User: What surface does this nanobody cover on its target, a lipocalin-like domain-containing protein from Chryseolinea?

Target: MKRILILLLCLACRSLASGQTFNREQIIGTWTCREVAFTEPIEQTPEEMTTVEKTKRGLIGSQFIFQPNGLFLVRLPASAPTEFKELESMNNKMWHIKAKERMVFVGSLDDDLMIINVRSTNGYYYFHIQDSPLALRMERNR

Starting nanobody: QVQLVESGGGLVQAEGSLRLSCLVSGDVDSMFRMGWYRQAPGKQREFVARILPFGFTKYADSVRGRFTISKDNSKKTLYLQMGSLQPEDTAVYYCRLNRRRSYWGQGTQVTVSS

In silico complex, binder last:
Amino acid sequence: MKRILILLLCLACRSLASGQTFNREQIIGTWTCREVAFTEPIEQTPEEMTTVEKTKRGLIGSQFIFQPNGLFLVRLPASAPTEFKELESMNNKMWHIKAKERMVFVGSLDDDLMIINVRSTNGYYYFHIQDSPLALRMERNR
Amino acid sequence: QVQLVESGGGLVQAEGSLRLSCLVSGDVDSMFRMGWYRQAPGKQREFVARILPFGFTKYADSVRGRFTISKDNSKKTLYLQMGSLQPEDTAVYYCRLNRRRSYWGQGTQVTVSS
């Protein structure tokens, strides 16, 4: 009983400490992708496994840049497959947050191109890309 | 103004193939968050396939392995290659672009005879 309560309080405290001030200032800056994780099982067909490999090559080392002026940039690693150039269509798009939902939106006033749920666990930050199986472990640079 | 126009439907024998196209026109920067749905007579519209960010795809269990979703960004066209068609695939097929609101095409009829 006491161990379970302490564990729950520790989880709540860690959660609160990690995410209790989700605001624009916390998002501003350069975020580098260090790892690609999946939020659901991936089919082990040759096609899906090729996509997994391409996604890791395209995203590990990529930078998501949230500028103070409200513009978004993505910089892809040199290893990025050609089809990842489509992400550059998001360059110079606007970004904003919904703090209560812990969401970041990239797009225009009428067109949300990418929606990111920002999560934290065990001291790491994850960008969960909405409508995808991806959770990107991100590291903020100053 | 976004418009979606489906084409490629028709009558086909069981085990046959069809390729559906969805032309996207209007002020659209990208083809993220698009998919195919279908509605058989007397049934609710159901998910068929969706193209996900970064090249991932998702399929309804009933079509997995038989249908392939793809896109051509330069032609602003979403495709659904349908193989091993069965009478149960008979439906009106709709293209969807999911943004702040959903945009739908007019639909294209697919009829699979036994």

Expert: It covers a hydrophobic patch of helices and strands, together with neighbouring acidic loops. Numbering sequentially along each chain, binder F54 and F56 in CDR2 rest on the patch, while R33 in CDR1 and R99 and R100 in CDR3 pair with target aspartates. All structures and outcomes here are computed, with no measurements behind them.

User: Call the best design so far the template. Does the binder swap T57S undermine what it already does well?

Expert: No, the candidate is predicted to keep pace. In CDR2, threonine only grazes target E48 and serine finds no lasting partner, so the missing methyl seems dispensable. The template keeps T57.

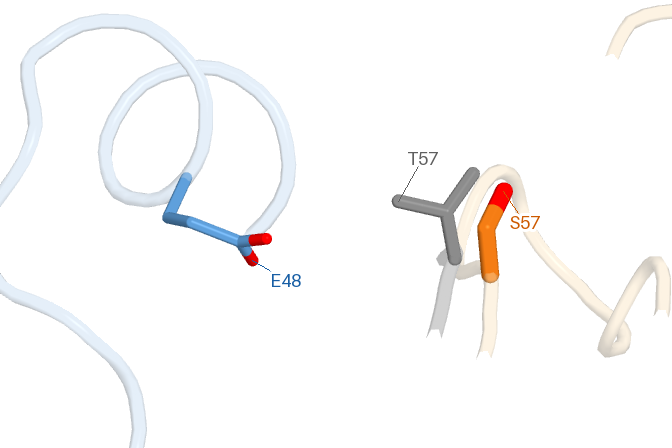
T57S beside target E48, with the old side chain gray, the new one orange and target residues blue. Dashes in these pictures mark polar contacts in a single prediction; the text goes by what most predictions agree on, which may be fewer bonds.

User: Does the V28Y candidate lose affinity?

Expert: No, predicted affinity is preserved. Neither side chain at this CDR1 position steadily touches the target, though binder P53 slips off target S132. The template is unchanged.

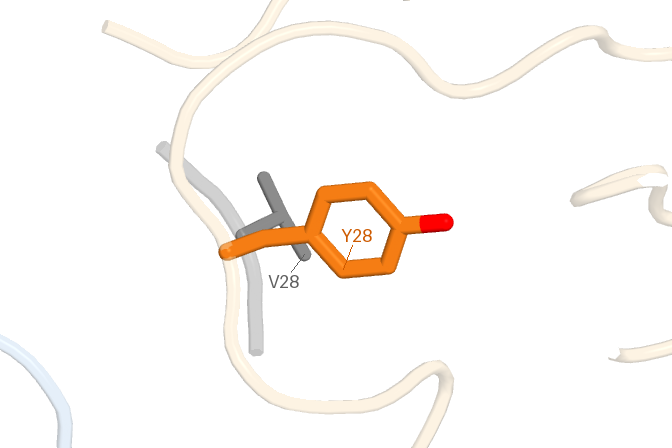
V28Y, with no target residue near enough to draw.

User: If F32Y were built, would it beat the template?

Expert: Probably not; they are expected to be even. Tyrosine retains this CDR1 position's packing against target E86 and M90, reaches L87 and hydrogen-bonds to E86. Binder K58 loses its salt bridge to target E40, possibly offsetting that. F32 stays.

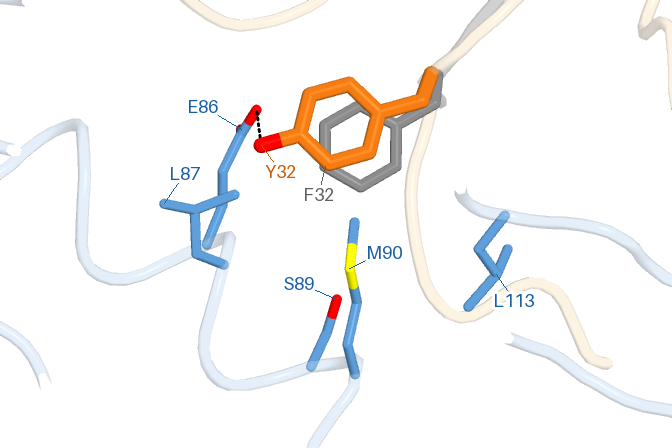
F32Y among target E86, L87, S89, M90 and L113.

User: Does L52D undermine the template's binding?

Expert: No, it builds on it, with a large predicted gain. Leucine in CDR2 simply leans against target S132, whereas aspartate also hydrogen-bonds to it, plausibly a better match for a small polar residue. In CDR1, S30 and the M31 backbone now engage target E86, and F32 reaches target L87. Binder P53 and K58 lose contacts, but D52 enters the template.

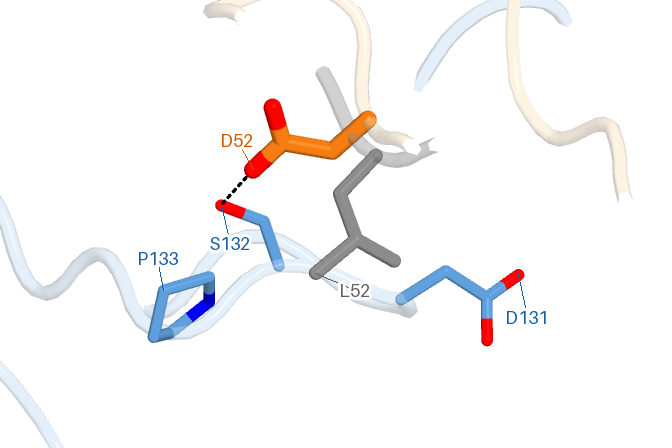
L52D beside target D131, S132 and P133.

User: Does M31K cost affinity?

Expert: Yes, modelled affinity drops. This CDR1 position loses its backbone hydrogen bond to target E86, and lysine forms no steady contact despite the opposite charge. Neighbouring binder F32 also leaves target L87 and M90. M31 stays.

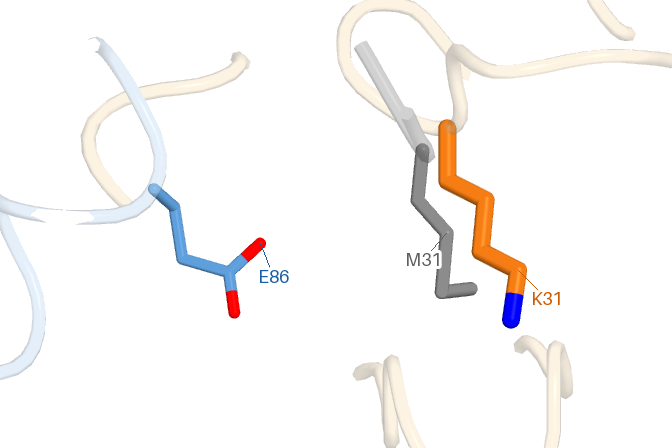
M31K near target E86.

User: Would an M31L candidate outbind the template?

Expert: Probably not; the prediction is a tie, so methionine remains. Leucine only brushes target E86 and also lacks the backbone hydrogen bond, which suggests that losing this bond does not by itself explain lysine's result.

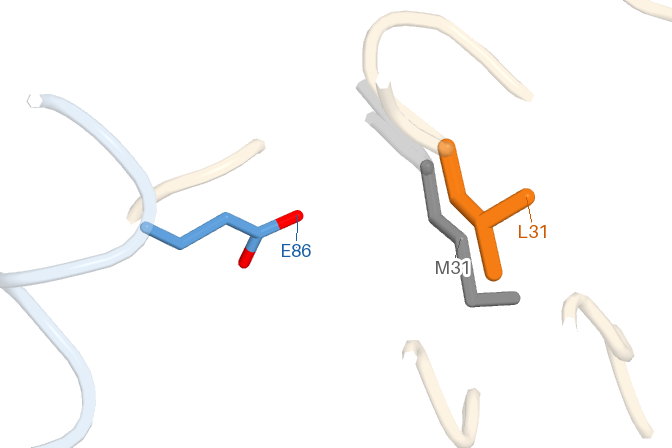
M31L near target E86.

User: Does M31H undercut the template?

Expert: Yes, predicted binding weakens, and M31 is retained. Histidine merely skims target E86, and binder F32 loses target L87, as it does with lysine. A flexible hydrophobic residue at 31 may seat CDR1 better than a polar one.

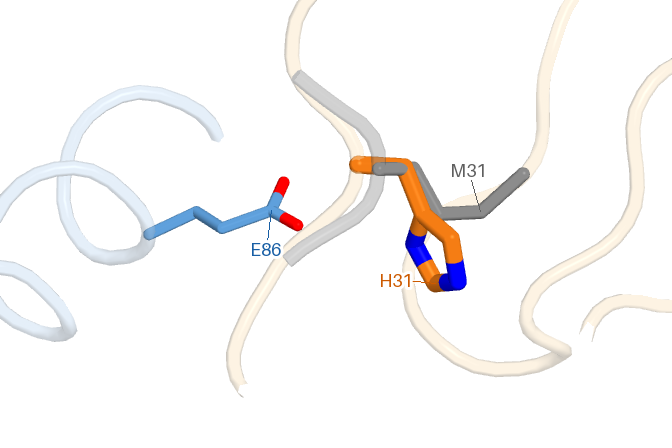
M31H near target E86.

User: Does the F54W candidate lose affinity?

Expert: Yes, computed affinity falls. Phenylalanine nestles among target L59, F84, L87 and L134. Tryptophan gives up L59 and touches target I129 and S132, while binder F32, R33 and R50 each shed some packing. The larger ring may nudge the surrounding interface out of place. F54 stays.

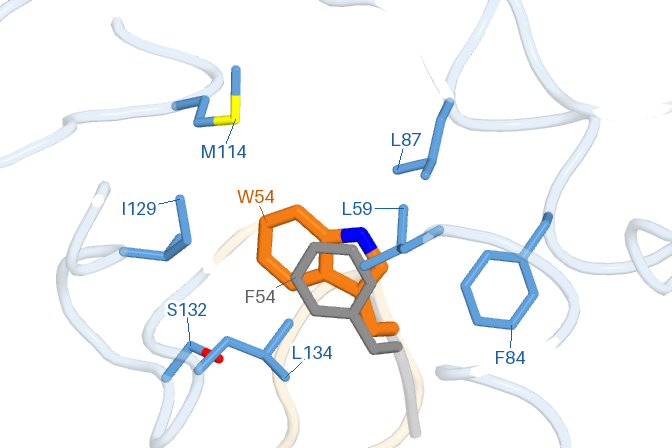
F54W among target L59, F84, L87, I129, S132 and L134.

User: Assuming V28Y were built on the present template, would it bind better?

Expert: Most likely yes, by the prediction. Position 28 still has no stable target contact, so the effect looks indirect, perhaps a shift of CDR1. Binder D29 trades its salt bridge with target K93 for a hydrogen bond to S89 and packing against L113. Binder M31 meets target M90, while it and binder F32 release target E86. Y28 joins D52 in the template, showing that a swap's value can depend on its background.

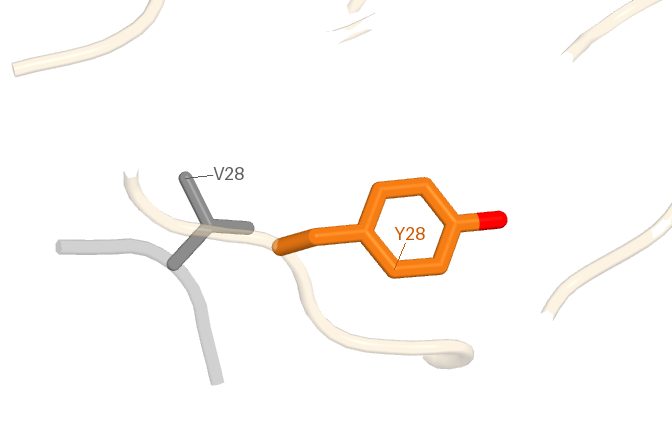
V28Y, with no target residue within drawing distance.

User: Does R33S undermine what this template does well?

Expert: Yes, it is predicted to bind less well. Arginine hydrogen-bonds to the backbone of target D112 and L113 and forms a salt bridge with D131. Serine, short and uncharged, keeps none of this. R33 stays.

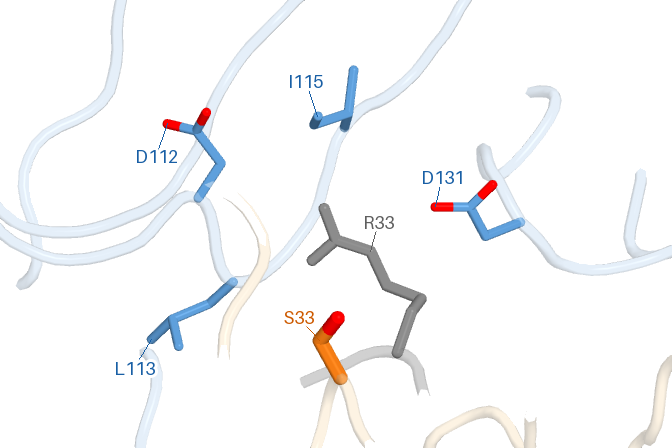
R33S facing target D112, L113, I115 and D131.

User: Does F56Y sacrifice affinity?

Expert: No, modelled affinity holds. Both rings lie against target F38, I42, T51, T55, P133 and L134. Tyrosine adds a hydrogen bond to T55 but loses target V52, apparently an even exchange. The template keeps F56.

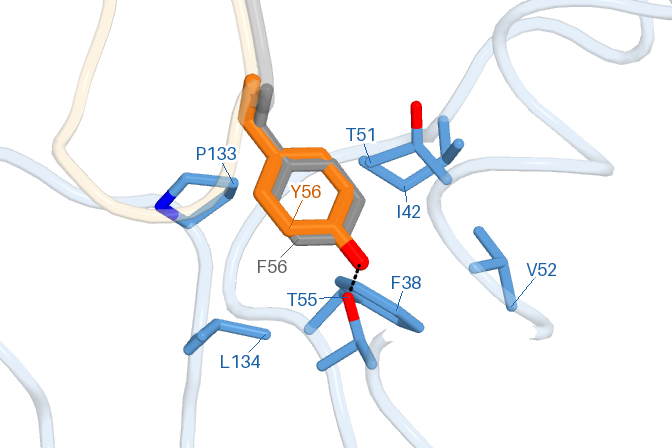
F56Y among target F38, I42, T51, V52, T55, P133 and L134.

User: If R33Y were made, would it beat the template?

Expert: Probably not; it is expected to fall short. Tyrosine still touches target D131 and hydrogen-bonds to the Q130 backbone, but arginine's salt bridge and hydrogen bonds disappear. Binder R99 also separates from target D111. Arginine remains.

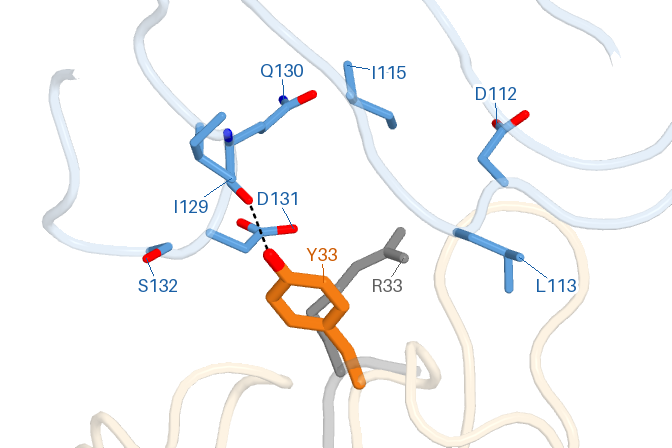
R33Y near target D112, L113, Q130 and D131.

User: Does R99F weaken the template's hold?

Expert: Yes, and the predicted loss is large. Arginine forms a salt bridge with target D111, and its backbone hydrogen-bonds to that of D112. Phenylalanine rests against target D111 and L113 but makes neither bond, suggesting that nonpolar contact is a poor substitute on this acidic loop. R99 stays.

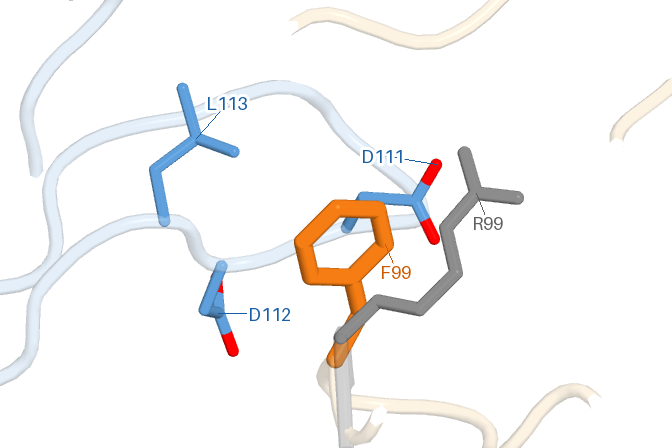
R99F beside target D111, D112 and L113.

User: Does the R33H candidate lose affinity?

Expert: Yes, predicted affinity declines, so the swap is dropped. Histidine touches target D131 and bonds to its backbone, but no longer bonds to D112 or L113. Shorter than arginine and mostly neutral, it probably lacks both reach and charge.

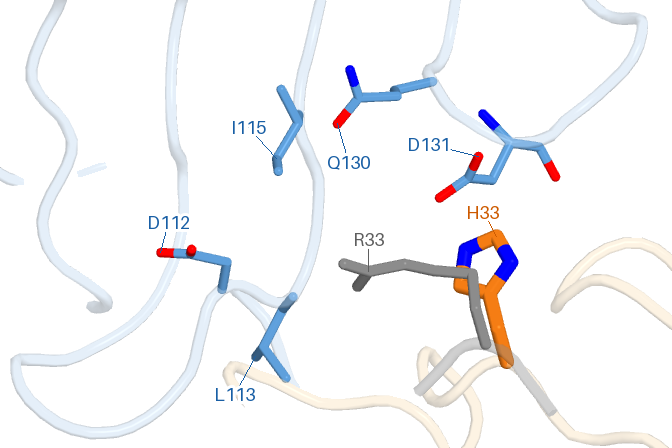
R33H near target D112, L113, Q130 and D131.

User: Would R33K, once built, outbind the template?

Expert: Probably not; they are modelled as even, and R33 stays. Lysine keeps the hydrogen bond to target L113 and the packing against D131, though not the salt bridge or the D112 bond. Serine, tyrosine and histidine all miss L113, so a long, positive side chain reaching that backbone may matter more than the salt bridge.

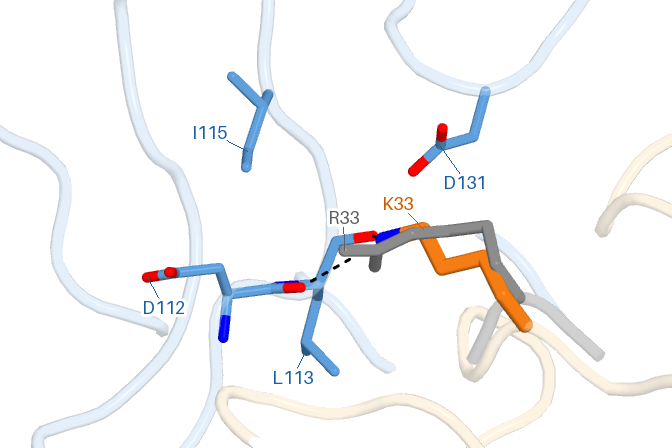
R33K facing target D112, L113, I115 and D131.

User: Does R50Y undermine the template?

Expert: No, it improves predicted binding. Arginine at this CDR2 position has no steady target partner in the template. Tyrosine lies against target D131 and hydrogen-bonds to its backbone, which seems to outweigh binder F54 losing touch with target L59. Y50 is carried forward.

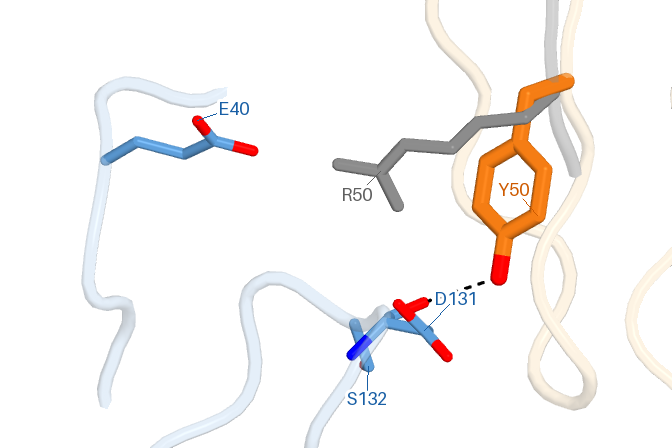
R50Y beside target E40, D131 and S132.

User: Which design comes out best overall?

Expert: The one carrying V28Y, R50Y and L52D, which has a confidently modelled interface and is predicted to bind far better than the start.

Its sequence: QVQLVESGGGLVQAEGSLRLSCLVSGDYDSMFRMGWYRQAPGKQREFVAYIDPFGFTKYADSVRGRFTISKDNSKKTLYLQMGSLQPEDTAVYYCRLNRRRSYWGQGTQVTVSS

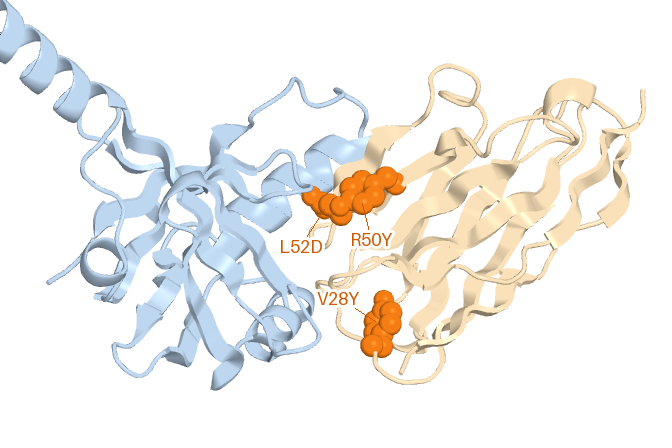
The final complex, with the target pale blue, the binder pale orange and side chains that differ from the start as orange spheres.

User: What does this target want from a binder?

Expert: The predictions favor aromatic rings on the hydrophobic patch: phenylalanine at binder position 54, and phenylalanine or tyrosine at 56. Beside target D131 and S132, they favor residues that both pack and hydrogen-bond, namely binder Y50 and D52. The acidic loops suit long, positive side chains: arginine or lysine at binder 33 and arginine at 99, with the unvaried R100 alongside. In CDR1, methionine or leucine suits position 31, and Y28 appears to help indirectly once D52 is present.

They disfavor tryptophan at binder 54, lysine or histidine at 31, serine, tyrosine or histidine at 33, and above all phenylalanine in place of R99.